Residue replacements in an antibody Fv against a DUF1579 domain-containing protein

A histidine, on a strand just beyond a short proline-containing loop, marked the site examined on the target, a DUF1579 domain-containing protein from Alkalilimnicola. The binder was an antibody Fv. All structures and effects on binding reported here came from computation rather than experiment.

Target sequence: MTEKSNKPGDMPEWLLGAWRLQRAEPGVQILPGTGMEFRRDGKLCYRIPMEEEVHIFELEYEIEGDWLRTQHDPADHAQAVRFCLAEDGSLELDFNGTRAWFRREGLH

Starting Fv: VH: EVQLLESGGDLIQPGGSLRLSCAASGVLIRVYTMSWVRQAPGKGLEWVSIINIDGNTYYADSVKGRFTISRDNSKNTLYLQMHSLRAEDTAVYYCARESILFGFDVWGKGTTVTVSS VL: DIVMTQSPSFLSASVGDRVTITCRASQGRSKYLAWYQQKPGKAPKLLIQATSIRQYGVPSRFSGSGSGTEFTLTISSLQPEDFATYYCQQDWKNPRTFGQGTKVEIK

Numbering ran sequentially along each chain. The prefixes H: and L: denote the binder's heavy and light chains; unprefixed residues belong to the target. Each round made one replacement in the running best, initially the starting Fv.

Round 1. Swapped into the running best, H:E98I was predicted to impair binding severely. In CDR-H3, H:Glu98 had packed against His77 and hydrogen-bonded to it, while its backbone bonded to Gln79. The variant could not be placed reliably on the target. Isoleucine has no polar side-chain atoms, so loss of the His77 bond was a plausible cause.

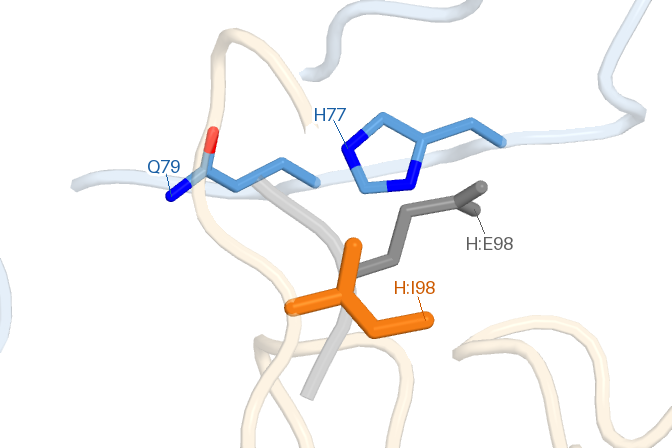
H:E98I near His77 and Gln79, with the old side chain in gray, the new one in orange and target residues in blue. Throughout, dashed lines are the polar contacts of just the one model drawn; the text follows the consensus of the predictions, so the two can differ.

Round 2. After H:T33D, the modelled binder held the target far more loosely than the running best did. H:Thr33, in CDR-H1, had hydrogen-bonded to the backbone of Ala78. No dependable pose emerged with aspartate, whose charge may have been poorly accommodated against the target strand.

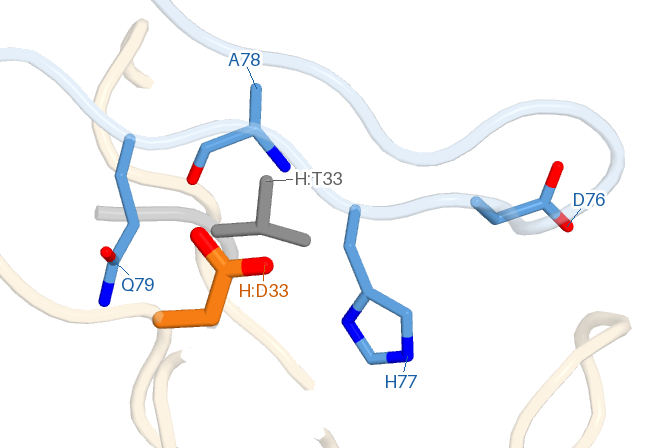
H:T33D beside Asp76, His77, Ala78 and Gln79.

Round 3. Computationally, the binder carrying H:E98H bound very unfavorably compared with the running best. Its position on the target was uncertain. Histidine can form hydrogen bonds, but its ring presumably could not reproduce the way the flexible, acidic glutamate met His77.

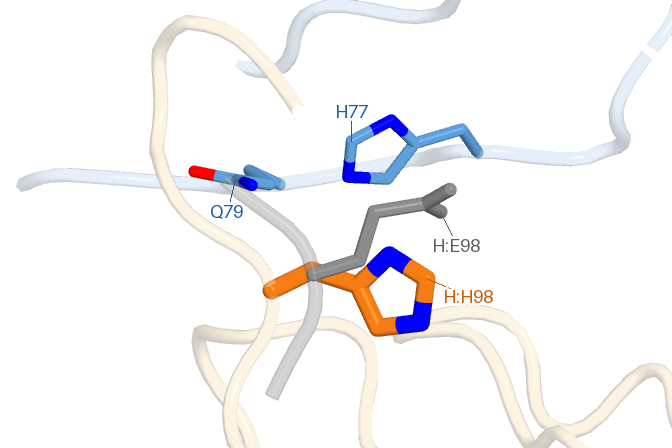
H:E98H with His77 and Gln79.

Round 4. H:T33N greatly weakened predicted binding. Asparagine is polar and neutral, yet like aspartate it yielded no trustworthy complex. Charge alone therefore seemed an insufficient explanation, and the bond to the Ala78 backbone probably depended on the short reach of threonine's hydroxyl.

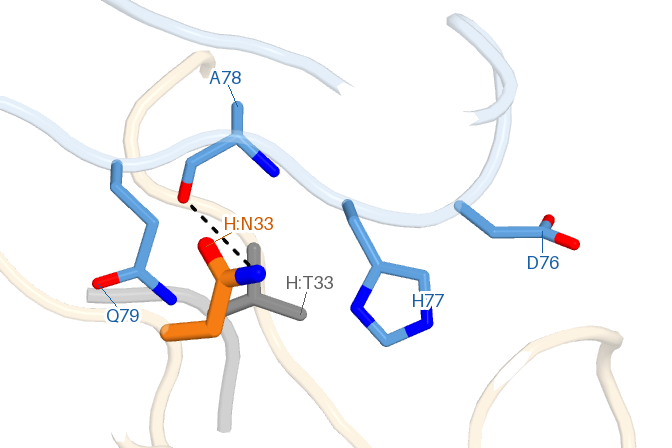
H:T33N alongside the target segment from Asp76 to Gln79.

Round 5. Introduced into the running best, H:L101Y impaired computed binding. H:Leu101, in CDR-H3, had rested on Tyr46 and Phe57; tyrosine kept both and also reached Ile48. Elsewhere, H:Ile100 gained packing on Gln79 and L:Gln55 bonded to Gln29, but H:Asn52 stopped packing on Asp76 and the H:Glu98 backbone lost its bond to Gln79. The larger ring may have fitted this hydrophobic patch only by disturbing other contacts.

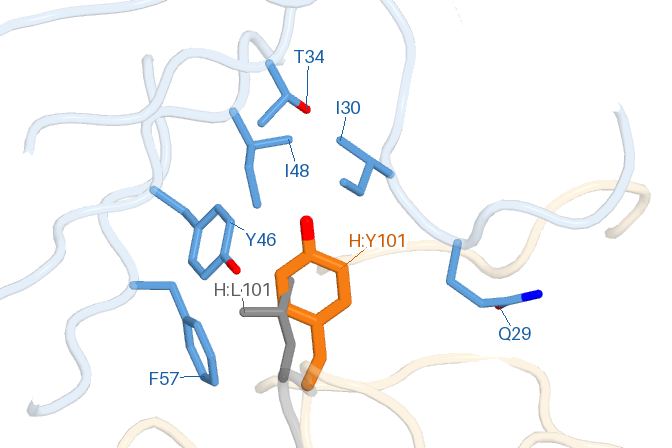
H:L101Y among target residues including Tyr46, Ile48 and Phe57.

Round 6. After H:E98R, the predicted hold on the target was much looser than that of the running best. Arginine reversed the charge and lengthened the side chain facing His77, and no credible pose was found. Together with isoleucine and histidine, it suggested that this position needed glutamate's particular combination of reach and hydrogen-bond acceptors.

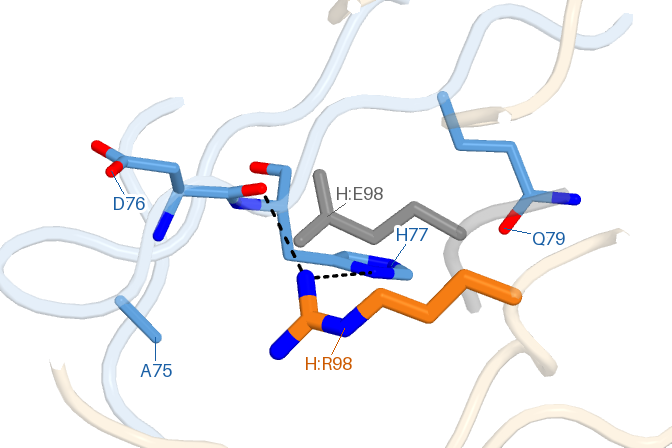
H:E98R near Ala75, Asp76, His77 and Gln79.

Round 7. In the calculations, the binder carrying L:R54M bound far less favorably than the running best. L:Arg54, in CDR-L2, had only grazed Leu31 and Met50, and methionine made no persistent contact. L:Lys31 gained packing on Phe57, whereas H:Phe102 lost it, and H:Asn52 lost its bond to the Asp76 backbone and its packing on Ala78. The faint local contacts did not explain so large an effect, which may have been indirect.

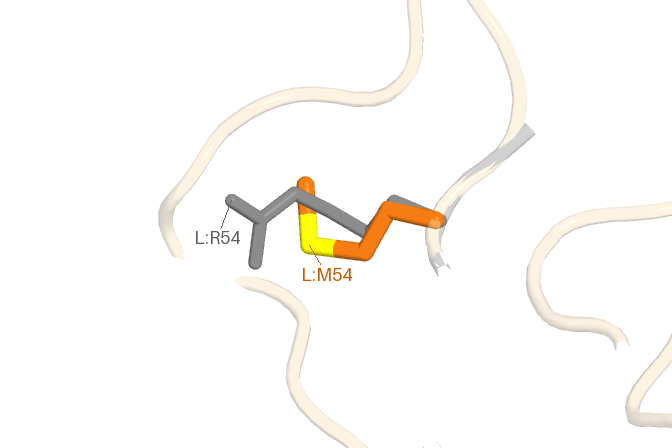
L:R54M, with the old binder superimposed on the new pose and no target residue near enough to be drawn.

Round 8. H:T33I was predicted to weaken binding sharply. Isoleucine retained threonine's branched shape but lacked the hydroxyl that had bonded to the Ala78 backbone, and the pose was again unresolved. Since neither shape nor polarity alone sufficed, the position appeared to require a small side chain bearing a well-placed donor.

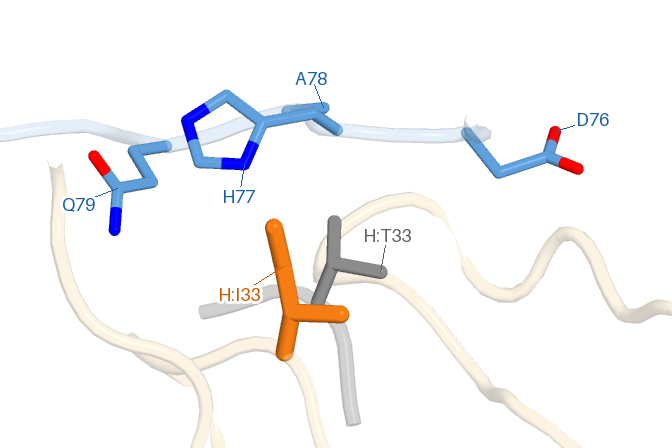
H:T33I shown with Asp76, His77, Ala78 and Gln79.

Round 9. Placed in the running best, H:I53V markedly impaired modelled binding. H:Ile53, in CDR-H2, had packed on Ala78 and Gln79, and valine still did so, although H:Val31 lost its packing on Ala80. Removing a methyl group may have loosened the fit along this strand, but the contacts accounted only partly for the size of the effect.

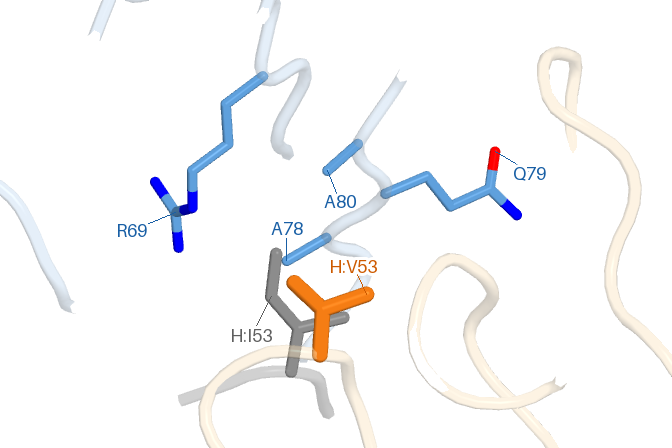
H:I53V next to Arg69, Ala78, Gln79 and Ala80.

Round 10. After H:I53L, the binder was expected to hold the target far more loosely than the running best did. Leucine also preserved the packing on Ala78 and Gln79. L:Lys31 reached Phe57 and L:Gln55 bonded to Gln29, but H:Leu101 and H:Phe102 both left Phe57, and H:Asn52 no longer packed on Asp76. Taken with valine, this implied that isoleucine's exact shape, beyond its hydrophobicity, helped seat the heavy chain.

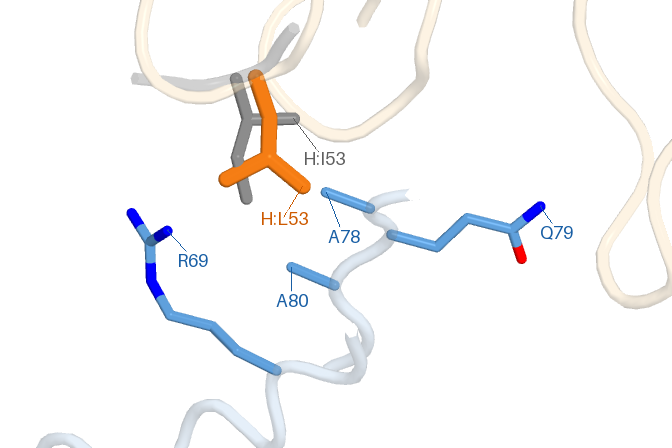
H:I53L with Arg69 and the Ala78 to Ala80 segment.

Round 11. Computationally, the binder carrying L:K93I bound favorably compared with the running best. At this CDR-L3 position, both lysine and isoleucine only brushed Pro74 and Ala75. Packing on His72 passed from L:Tyr32 to the neighboring L:Trp92. An uncharged, branched residue may have settled the loop beside this nonpolar spot, though direct contacts offered little explanation. The variant became the running best.

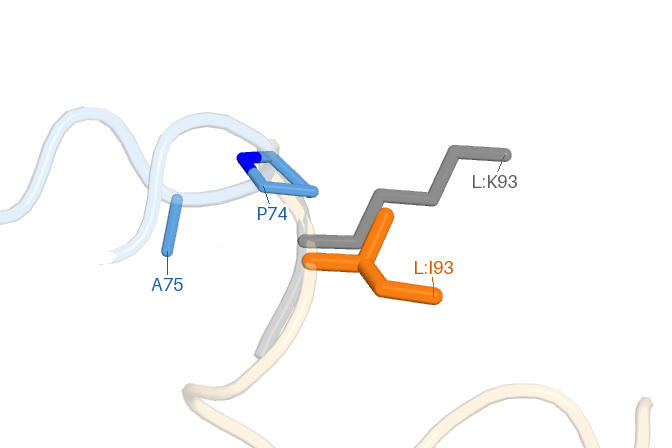
L:K93I beside Pro74 and Ala75.

Round 12. L:R96Y severely weakened predicted binding. L:Arg96, also in CDR-L3, had hydrogen-bonded to the backbone of Ala75, and the tyrosine variant gave no reliable pose. A rigid ring was probably a poor substitute for a long, flexible donor reaching toward a backbone carbonyl.

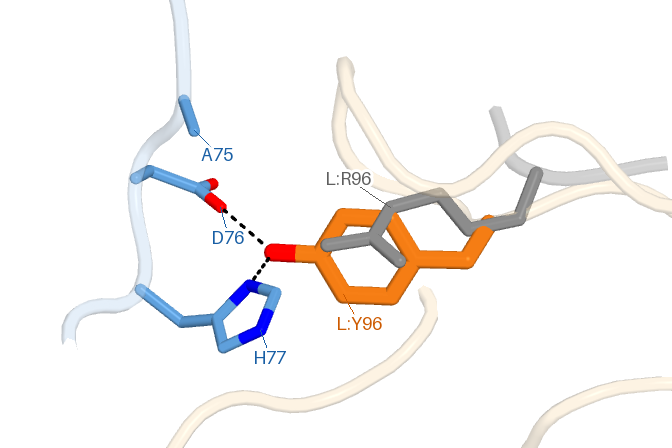
L:R96Y near Ala75, Asp76 and His77.

Round 13. Swapped into the running best, H:I100Q boosted computed binding. H:Ile100, in CDR-H3, had packed on Tyr46 and Phe95, with its backbone bonded to Gln79. Glutamine gave up these contacts and hydrogen-bonded to Thr70. Satisfying a polar group amid the aromatic residues apparently outweighed the lost packing. This replacement was carried forward together with L:K93I.

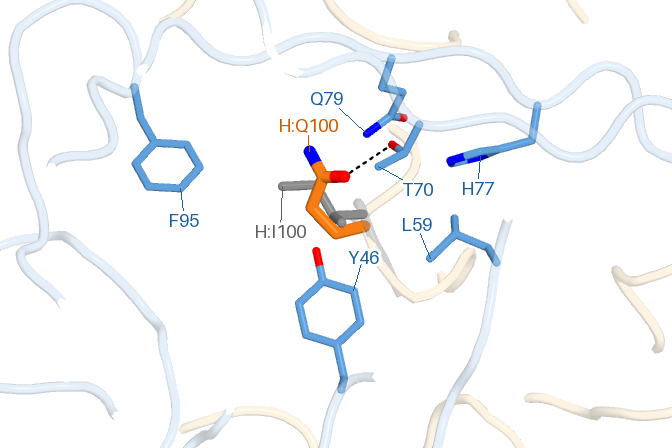
H:I100Q surrounded by Tyr46, Leu59, Thr70, His77, Gln79 and Phe95.

Round 14. After L:R96E, the modelled binder held on far more loosely than the running best did. The bond to the Ala75 backbone disappeared; glutamate instead packed on and bonded to His77, and the pose shifted. H:Arg30 replaced H:Leu28 against Asn96, while H:Val31 moved onto Phe95, losing its packing on Trp67 and its backbone bond with Ala80. A carboxylate cannot donate to a carbonyl, which may have allowed the binder to slip.

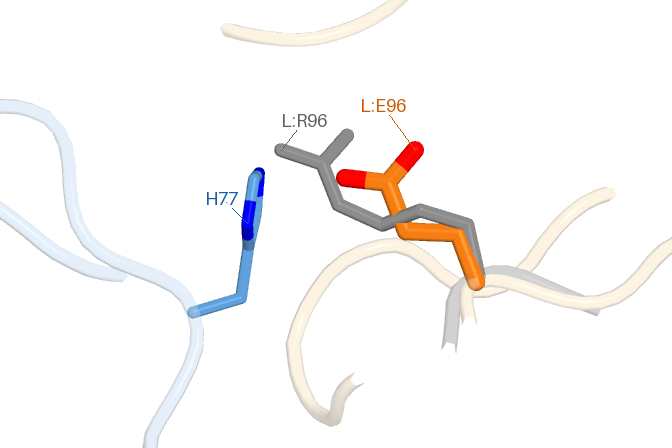
L:R96E and His77, with the old binder superimposed on the new pose.

Round 15. By computation, the binder carrying H:V31S bound much less favorably than the running best. H:Val31, in CDR-H1, had packed on Trp67 and Ala80. Serine kept the backbone-to-backbone bond with Ala80 but lost that packing, and a regained bond from the H:Glu98 backbone to Gln79 did not compensate. Nonpolar cover of Trp67 and Ala80 was thus the likely contribution of valine.

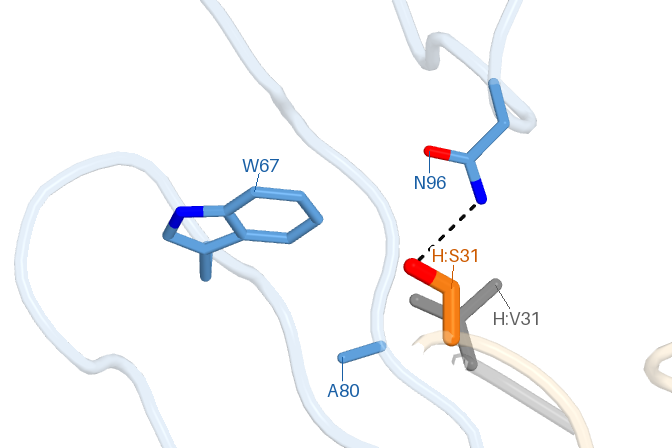
H:V31S with Trp67, Ala80 and Asn96.

Round 16. L:R96L was predicted to weaken binding greatly. Leucine packed on His77 in place of arginine's bond to Ala75, and the pose moved. H:Thr33 lost its contacts with Gln79 and H:Asn52 its packing on Asp76, while H:Ser99, H:Gln100 and L:Tyr32 picked up Gln79, Phe95 and the Glu58 backbone, respectively. As with tyrosine and glutamate, the result suggested that arginine's reach to Ala75 helped fix the binder's orientation.

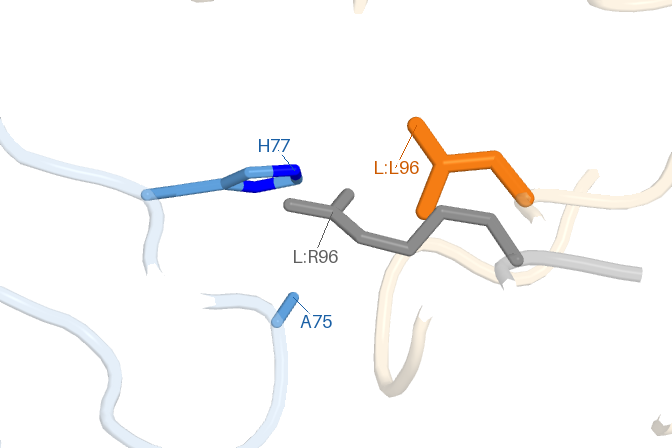
L:R96L between Ala75 and His77.

The best design overall was that of round 13, carrying L:K93I and H:I100Q. It was predicted to bind better than the starting Fv, with a confidently modelled interface.

Final Fv: VH: EVQLLESGGDLIQPGGSLRLSCAASGVLIRVYTMSWVRQAPGKGLEWVSIINIDGNTYYADSVKGRFTISRDNSKNTLYLQMHSLRAEDTAVYYCARESQLFGFDVWGKGTTVTVSS VL: DIVMTQSPSFLSASVGDRVTITCRASQGRSKYLAWYQQKPGKAPKLLIQATSIRQYGVPSRFSGSGSGTEFTLTISSLQPEDFATYYCQQDWINPRTFGQGTKVEIK

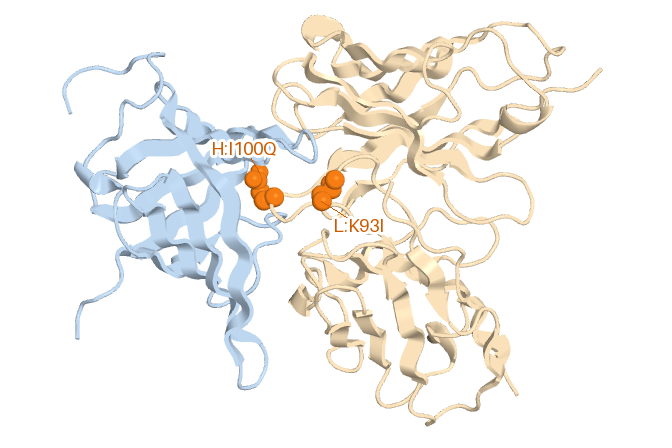
The final complex, with the target in pale blue, the binder in pale orange and the side chains that differ from the start as orange spheres.

The predictions favored a binder closely matched to the target segment from Pro74 to Ala80: glutamate at H:98 for His77, threonine at H:33 and arginine at L:96 for the backbones of Ala78 and Ala75, and isoleucine at H:53 against Ala78 and Gln79. Around this core, they favored valine at H:31 on Trp67, leucine at H:101 on Tyr46 and Phe57, glutamine at H:100 for Thr70, and isoleucine over lysine at L:93. Arginine was also preferred at L:54, where in the final model it packed on Met50 and formed a salt bridge with Glu51. Packing by H:Phe102 and L:Trp92 on Phe57 and His72, and a salt bridge from H:Asp54 to Arg69, also featured, although these positions were not varied. The changes to avoid, on the computed evidence, were removing the core hydrogen-bonding side chains, even for other polar ones, and shrinking, enlarging or reshaping the hydrophobic residues at H:31, H:53 and H:101.